Interviewer: What surface of the target does the binder cover?

Designer: A mostly helical patch on a HigA family antitoxin from Pseudomonas, where exposed hydrophobic side chains lie among charged and polar ones. All structures and outcomes here are computed, with each change judged from a predicted interface rather than measured.

Interviewer: The target sequence is: MKHSHPGPLLTRRYLEPLGLKAQDLAVAMGISKSQLSRVLNGKCAITADVALRLEFVLGASAEMWMNVQREHDLAVSREGFDASKLTCLTHLWNDKGLEGEGSK

The starting minibinder is: SREEARRRRLRILAYDAFRAYEKGEIESADIFFIKDLLKSGGLSREIYERVKVLLPGAKELVARRAQ

Structure prediction before any mutation:
């Protein structure tokens, strides 16, 4: 499944249907147009602060914005992820025998 | 009213997400968007019935809203 940056969601589901220009949204959110433009183009993350501003201004929950950002960030990081210098410690769960898979 | 017009737009957007699902083009952002509309009461029962296939936890979301 594709995990796009939240910028396209903001454009496609909010700016376009409302006829809302990026400059006017930036003013309503109290951020610079430059900062909003970077978010819209996927050049920087939606932070929790920006997500709360979007929730207040547009009504879409901050949790939704953060969930979309989270899935995008994980997808990007997984593509380049290299475990060759890491050590897996999951055998320690079995050695303890205490909790099993459901605890984590 | 402006609230009714906003709700109609949101319904159209939910249908577009469902059409993307039928084409195999849906992405996680669309799922989170529809879930958020359900939580906020932005989707009617009729629209919910059509898009519930997109939302593996939708029964739980509806039950939570009823509480």
């Amino acid at each position: 499944m594709k995990h796009s940056h939240p910028g396209p969601l903001l454009t496609r589901r909010y700016l376009e249907p409302l006829g809302l220009k990026a400059q006017d949204l930036a003013v309503a959110m109290g951020i610079s147009k430059s900062q909003l433009s970077r978010v819209l183009n996927g050049k920087c993350a939606i932070t929790a602060d920006v997500a709360l501003r979007l929730e207040f201004v547009l009504g879409a929950s901050a949790e939704m914005w953060m969930n979309v950002q989270r899935e995008h960030d994980l997808a990007v990081s997984r593509e380049g992820f290299d475990a060759s210098k890491l050590t897996c410690l999951t055998h320690l769960w079995n050695d303890k025998g205490l909790e099993g898979e459901g605890s984590k | 009213s402006r609230e009714e017009a906003r709700r109609r737009r949101l319904r159209i957007l939910a249908y577009d997400a469902f059409r993307a699902y039928e084409k195999g083009e849906i992405e996680s952002a669309d799922i989170f968007f529809i879930k958020d509309l359900l939580k906020s009461g932005g989707l009617s029962r009729e629209i919910y019935e059509r898009v519930k296939v997109l939302l593996p936890g939708a029964k739980e979301l509806v039950a939570r809203r009823a509480q």

How do they meet?

Designer: The binder's first helix rests on target Pro17, and the loop after it reaches the target's N-terminus. From the binder's second helix, Phe32 and Phe33 pack against the target, Asp30 forms a salt bridge with target Arg13, and Asp36 hydrogen-bonds to target Ser61. This is the baseline until a mutant betters it.

Interviewer: What happens with binder Glu27 to Thr and Asp36 to Glu?

Designer: Computed binding goes down, and the mutant cannot be placed reliably. Glu27 hydrogen-bonds to target Ser4, while Asp36 bonds to both the backbone and side chain of target Ser61. A shorter Thr or a longer Glu could miss those partners.

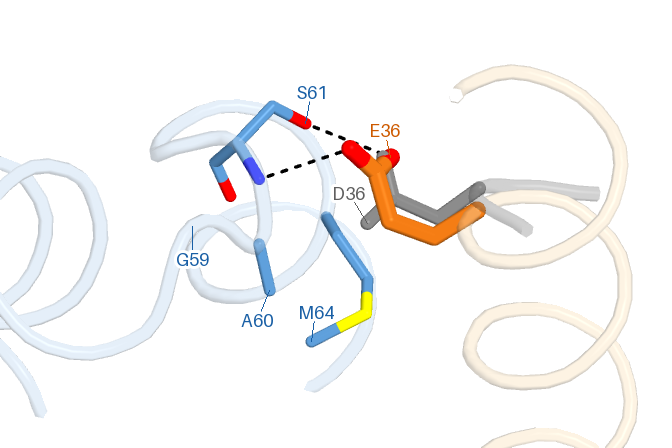
Binder Asp36 to Glu near target Ser61 and Met64, with the old side chain gray, the new one orange and target residues blue. Only one of the repeated predictions is pictured each time, with dashes for its possible hydrogen bonds; a bond that most other predictions lack is treated as absent in the text.

Interviewer: And Glu27 to Arg with Phe33 to Leu?

Designer: Again computed binding goes down, with no dependable pose. Phe33 packs against target Leu9, Arg13, Tyr14 and Met64, a space Leu may underfill. Arg also puts positive charge beside target Lys2, so either substitution could be responsible.

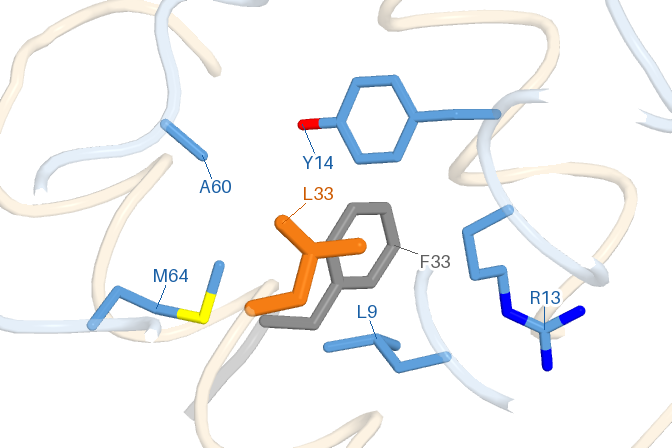
Binder Phe33 to Leu among target Leu9, Arg13, Tyr14 and Met64.

Interviewer: What about Asp16 to Tyr with Glu27 to Val?

Designer: Computed binding goes up sharply, making this the baseline. Asp16 only grazes target Arg13, whereas Tyr16 packs on target Pro17, and aromatic rings suit proline's nonpolar face. Val27 gives up the bonds to target Ser4, and a few other contacts go too. But binder Ile12 now meets target Pro17 and Leu18, and binder Arg9 bonds to the backbone of target Leu58. Better seating of the first helix plausibly explains the gain, though neither substitution is isolated.

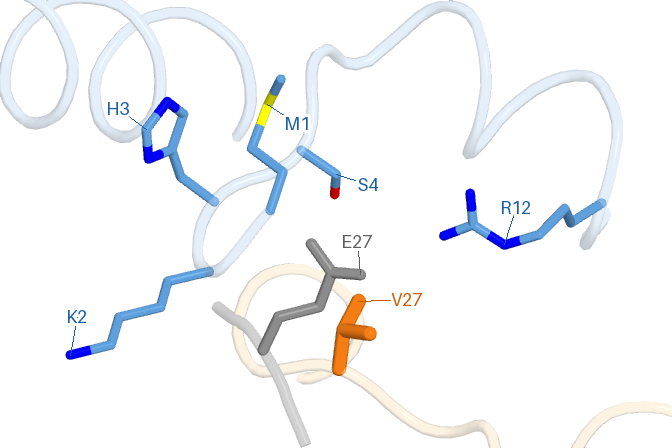
Binder Glu27 to Val near target Lys2, Ser4 and Arg12.

Interviewer: From there, Tyr16 to Arg and Phe33 to Glu?

Designer: Computed binding goes down a long way, and the pose becomes uncertain. The mutant trades the rings on target Pro17 and on target Leu9, Arg13 and Tyr14 for charges, which probably suit these largely nonpolar contacts poorly.

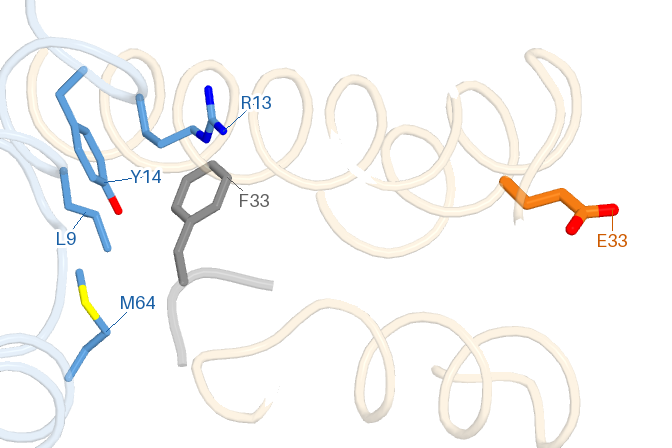
Binder Phe33 to Glu, laid onto the baseline pose, near target Leu9, Arg13 and Tyr14.

Interviewer: How about Phe32 to Tyr with Phe33 to Leu?

Designer: It sends computed binding far down, leaving no trustworthy placement. Phe32 lies against target Asn67, Val68 and Glu71, where an added hydroxyl may not fit. Leu33 also recurs from an earlier losing mutant, so Tyr32 need not be the cause.

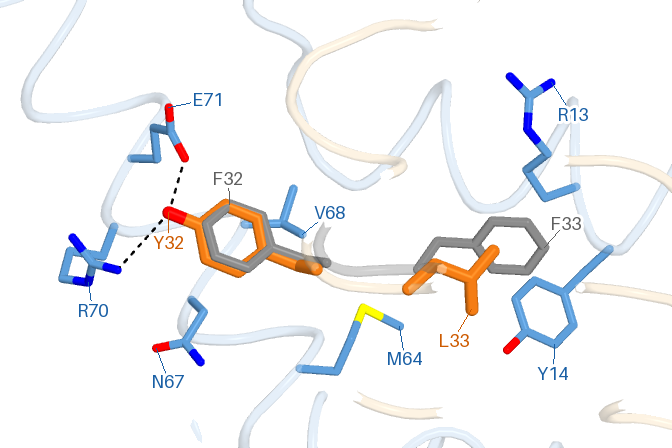
Binder Phe32 to Tyr and Phe33 to Leu near target Tyr14, Met64, Asn67 and Val68.

Interviewer: Suppose Ile26 goes to Val and Phe33 to Trp?

Designer: Computed binding goes down steeply, without a settled pose. Ile26 only brushes target Arg13, so I suspect Trp is too bulky for the space by target Leu9 and Tyr14. Trimming Ile26 could also disturb the binder's loop.

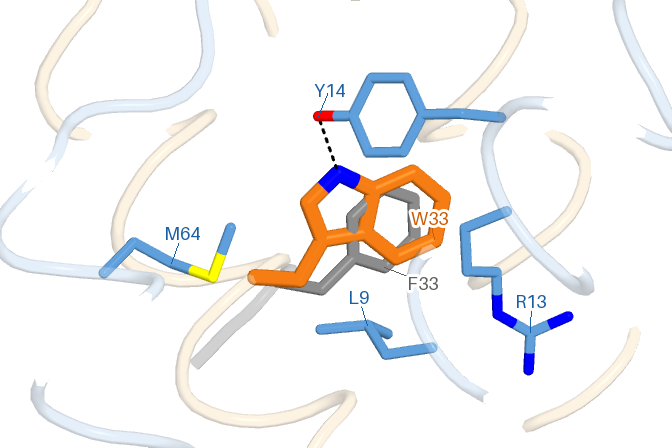
Binder Phe33 to Trp among target Leu9, Arg13, Tyr14 and Met64.

Interviewer: What do Ile12 to Met and Leu13 to Gln do?

Designer: They take computed binding down heavily, and the docking is unreliable. Ile12 covers target Pro17 and Leu18, and Leu13 covers target Tyr14 and Leu18. A flexible Met and a polar Gln may fit that hydrophobic patch less snugly.

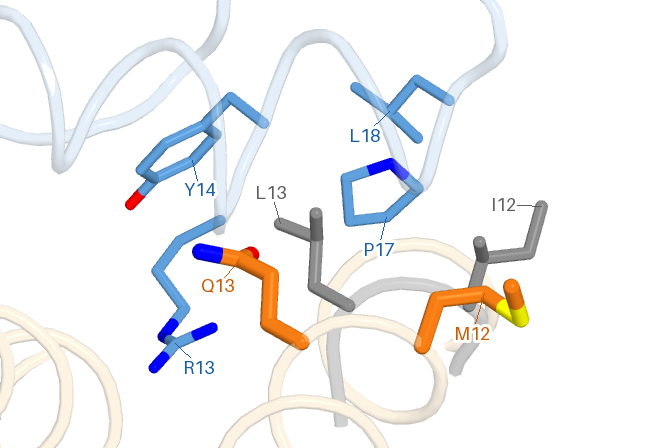
Binder Ile12 to Met and Leu13 to Gln, laid onto the baseline pose, near target Tyr14, Pro17 and Leu18.

Interviewer: And Leu13 to Phe with Ile26 to Leu?

Designer: Computed binding goes down markedly, again with no clear pose. Both stay hydrophobic, which points to shape. Phe may crowd target Tyr14 and Leu18, or Leu26 may reshape the loop.

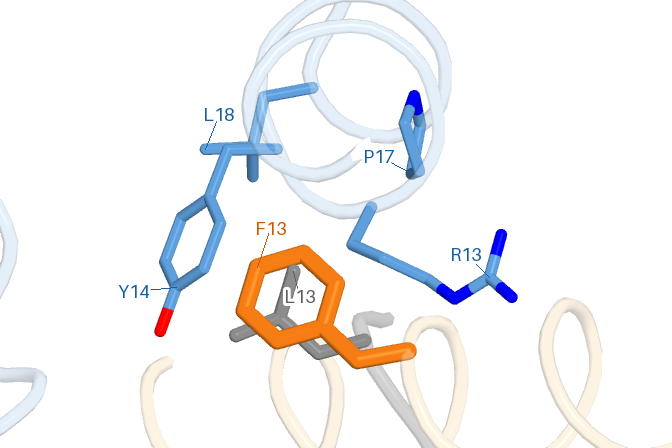
Binder Leu13 to Phe near target Tyr14, Pro17 and Leu18.

Interviewer: What of Leu13 to Met with Ser28 to Thr?

Designer: Here too computed binding goes far down and the placement is doubtful. Met lacks the branched tip that Leu sets against target Tyr14 and Leu18. Ser28 hydrogen-bonds to the backbone of target Lys2, and Thr's extra methyl could hinder that.

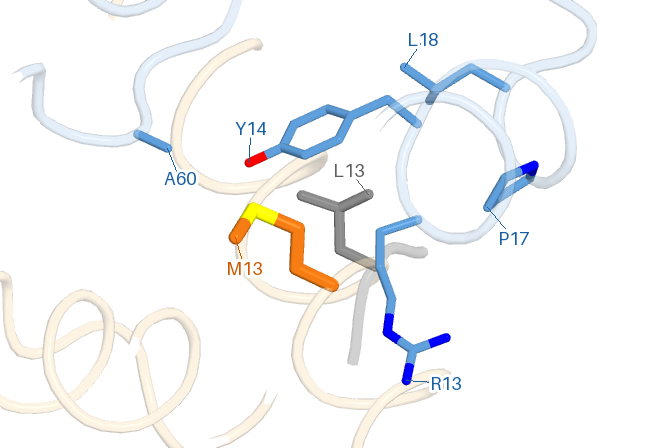
Binder Leu13 to Met near target Tyr14, Pro17 and Leu18.

Interviewer: How does Glu25 to Asp with Val27 to Tyr fare?

Designer: Computed binding goes up, and both join the baseline. Asp25 keeps the backbone hydrogen bond to target Arg13 and adds salt bridges to target Lys2 and Arg13. Where Val27 hardly reaches the target, Tyr27 packs on its Lys2, Pro8, Arg12 and Arg13 and hydrogen-bonds to Arg12. An acid and a broad ring both seem suited to these long, basic side chains.

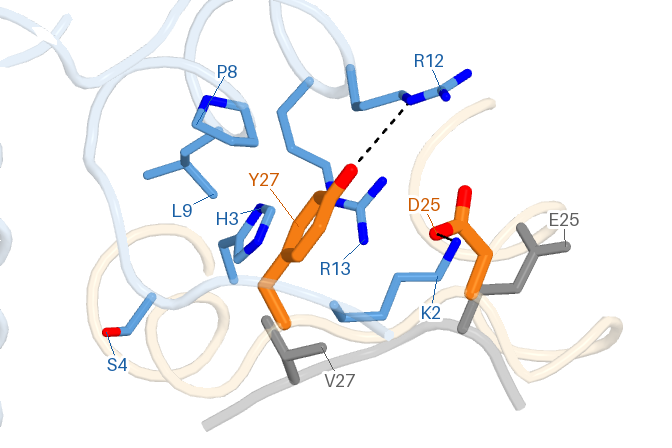
Binder Glu25 to Asp and Val27 to Tyr near target Lys2, Pro8, Arg12 and Arg13.

Interviewer: What about Arg9 to Met with Ala66 to Lys?

Designer: Computed binding goes down. Met9 keeps Arg9's packing on target Leu18 but loses its hydrogen bond to the backbone of target Leu58, while binder Leu13 picks up target Pro17. Position 66 has no consistent target contact either way. The lost bond may matter, or Lys66 may act indirectly.

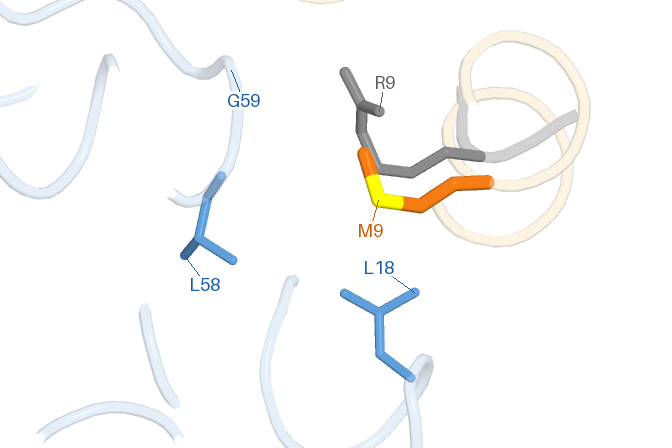
Binder Arg9 to Met near target Leu18 and Leu58.

Interviewer: And Ser28 to Glu with Asp36 to Glu?

Designer: With those, computed binding goes down sharply and no pose is convincing. Ser28 now just skims target Ser4, whereas Asp36 bonds to target Ser61 and packs on target Met64. Both mutants with Glu36 lose, which hints that its extra length spoils that geometry.

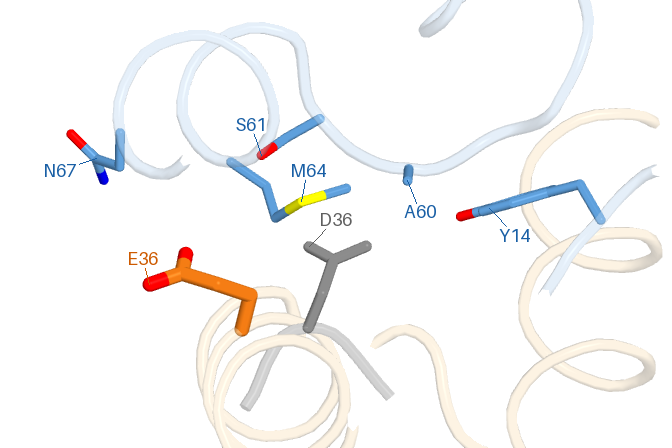
Binder Asp36 to Glu near target Ser61 and Met64.

Interviewer: What happens when Arg9 to Met comes with Gly57 to Ala?

Designer: Computed binding goes up, so this pair enters the baseline. The pose shifts, and Met9 packs on both Leu18 and Leu58 of the target, replacing a hydrogen bond with hydrophobic contact. Ala57 makes no lasting target contact, though alanine may steady the binder's third helix. Since Met9 loses alongside Lys66, its value appears to depend on context.

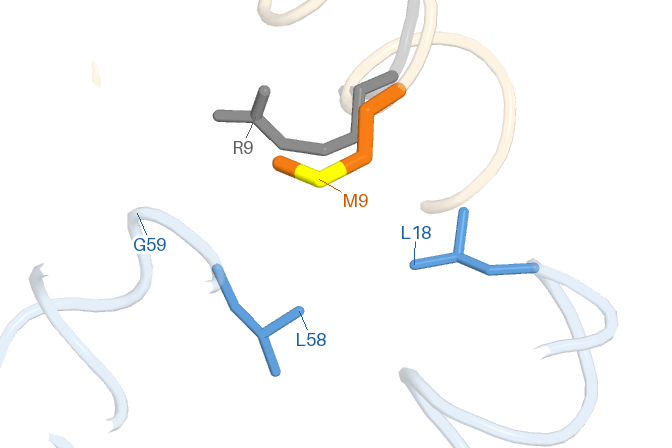
Binder Arg9 to Met beside target Leu18, Leu58 and Gly59.

Interviewer: Then Met9 to Val with Phe33 to Leu?

Designer: Computed binding goes down by a wide margin. Val9 retains target Leu18 but misses Leu58, and Leu33 retains target Arg13 and Tyr14 but misses Leu9. Both seem too small. Binder Asp25 regains a salt bridge to target Arg13, which does not compensate.

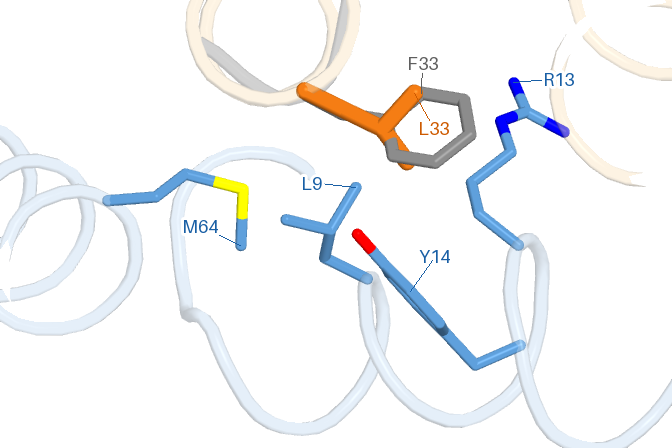
Binder Phe33 to Leu near target Leu9, Arg13 and Tyr14.

Interviewer: How about Ile26 to Tyr and Tyr27 to Glu?

Designer: That brings computed binding far down. In the shifted baseline, Tyr27 packs on target His3. Glu27 forms a salt bridge with target Arg12 instead, and binder Ala29 loses target Ser4. Tyr26, like Ile, scarcely meets target Arg13. The exposed charge pair may be worth less than the lost packing, or Tyr26 may strain the loop.

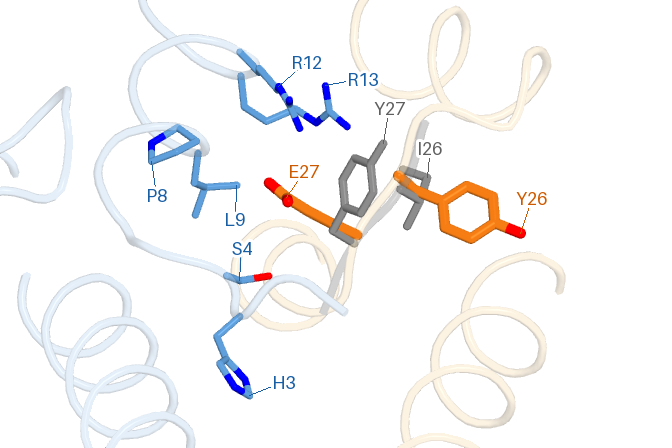
Binder Ile26 to Tyr and Tyr27 to Glu near target His3, Ser4, Arg12 and Arg13.

Interviewer: And Leu13 to Ile with Ile26 to Asp?

Designer: Computed binding goes down greatly, with the pose unresolved. Ile branches closer to the backbone than Leu and may fit target Tyr14 and Leu18 badly. Every mutant altering Ile26 also loses despite its faint contact, so it may support the binder's own fold.

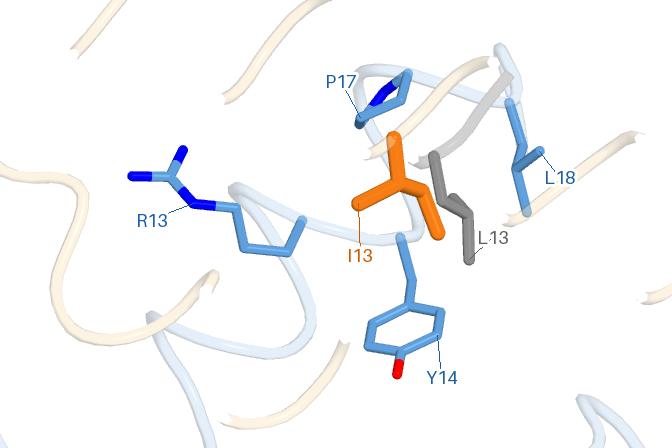
Binder Leu13 to Ile, laid onto the baseline pose, near target Tyr14 and Leu18.

Interviewer: What do Ser28 to Pro and Lys35 to Glu do?

Designer: Computed binding stays about level, and the baseline stands. Pro28 drops a marginal contact with target Ser4, and position 35 has no regular target partner before or after. Binder Tyr27 gains target Arg12 while binder Ile12 loses target Pro17, perhaps an even trade.

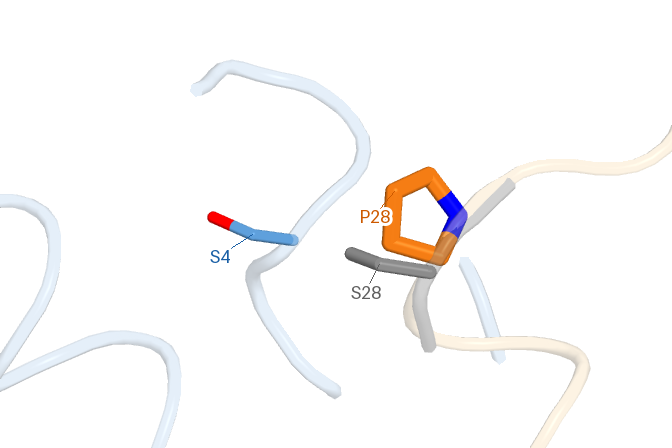
Binder Ser28 to Pro near target Ser4.

Interviewer: What about Asp25 to Gly with Tyr27 to Leu?

Designer: Computed binding goes down substantially, and the binder has no reliable position. Gly could still make the backbone bond to target Arg13, but it removes a negative charge and may loosen the loop. Leu removes the ring lying on target His3.

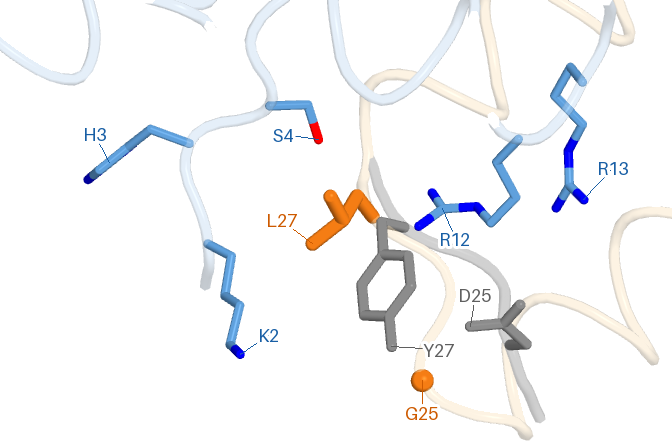
Binder Asp25 to Gly and Tyr27 to Leu near target His3, Arg12 and Arg13.

Interviewer: Which design comes out best overall?

Designer: The one carrying Arg9 to Met, Asp16 to Tyr, Glu25 to Asp, Glu27 to Tyr and Gly57 to Ala. Its computed binding is far above the start, and its interface is predicted with confidence.

Its sequence is: SREEARRRMLRILAYYAFRAYEKGDIYSADIFFIKDLLKSGGLSREIYERVKVLLPAAKELVARRAQ

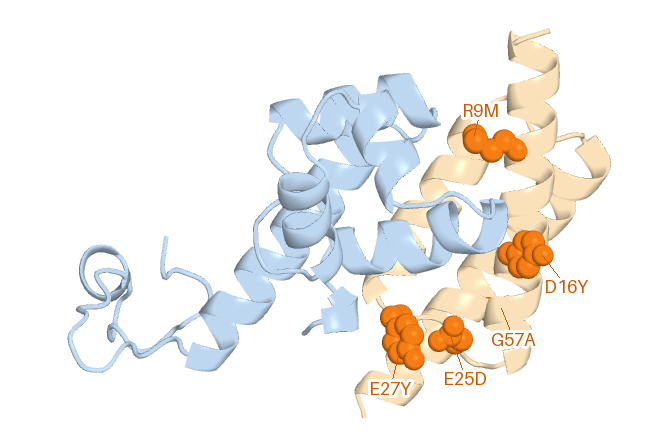
The final complex, with the target pale blue, the binder pale orange and side chains that differ from the start as orange spheres.

Interviewer: So what does this target want from a binder?

Designer: The predictions favor a closely fitted hydrophobic face with polar anchors at its edges. On the binder's first helix, that means a long Met9 reaching target Leu18 and Leu58, branched Ile12 and Leu13 over target Tyr14, Pro17 and Leu18, and an aromatic Tyr16 on target Pro17. On the second, Phe32 lies along the target helix from Met64 to Glu71, and Phe33 sits against target Leu9, Arg13 and Tyr14.

Around that core, they favor binder Asp25 and Asp30 by target Arg13, a ring at binder position 27 near the target's N-terminus, and the short Asp36 bonded to target Ser61.

They disfavor charges in place of the packing rings, resizing binder Phe33, lengthening Asp36, and replacing Leu13 or Ile26 even with similar residues. Because all substitutions come in pairs, these preferences remain inferences, best supported where several mutants agree.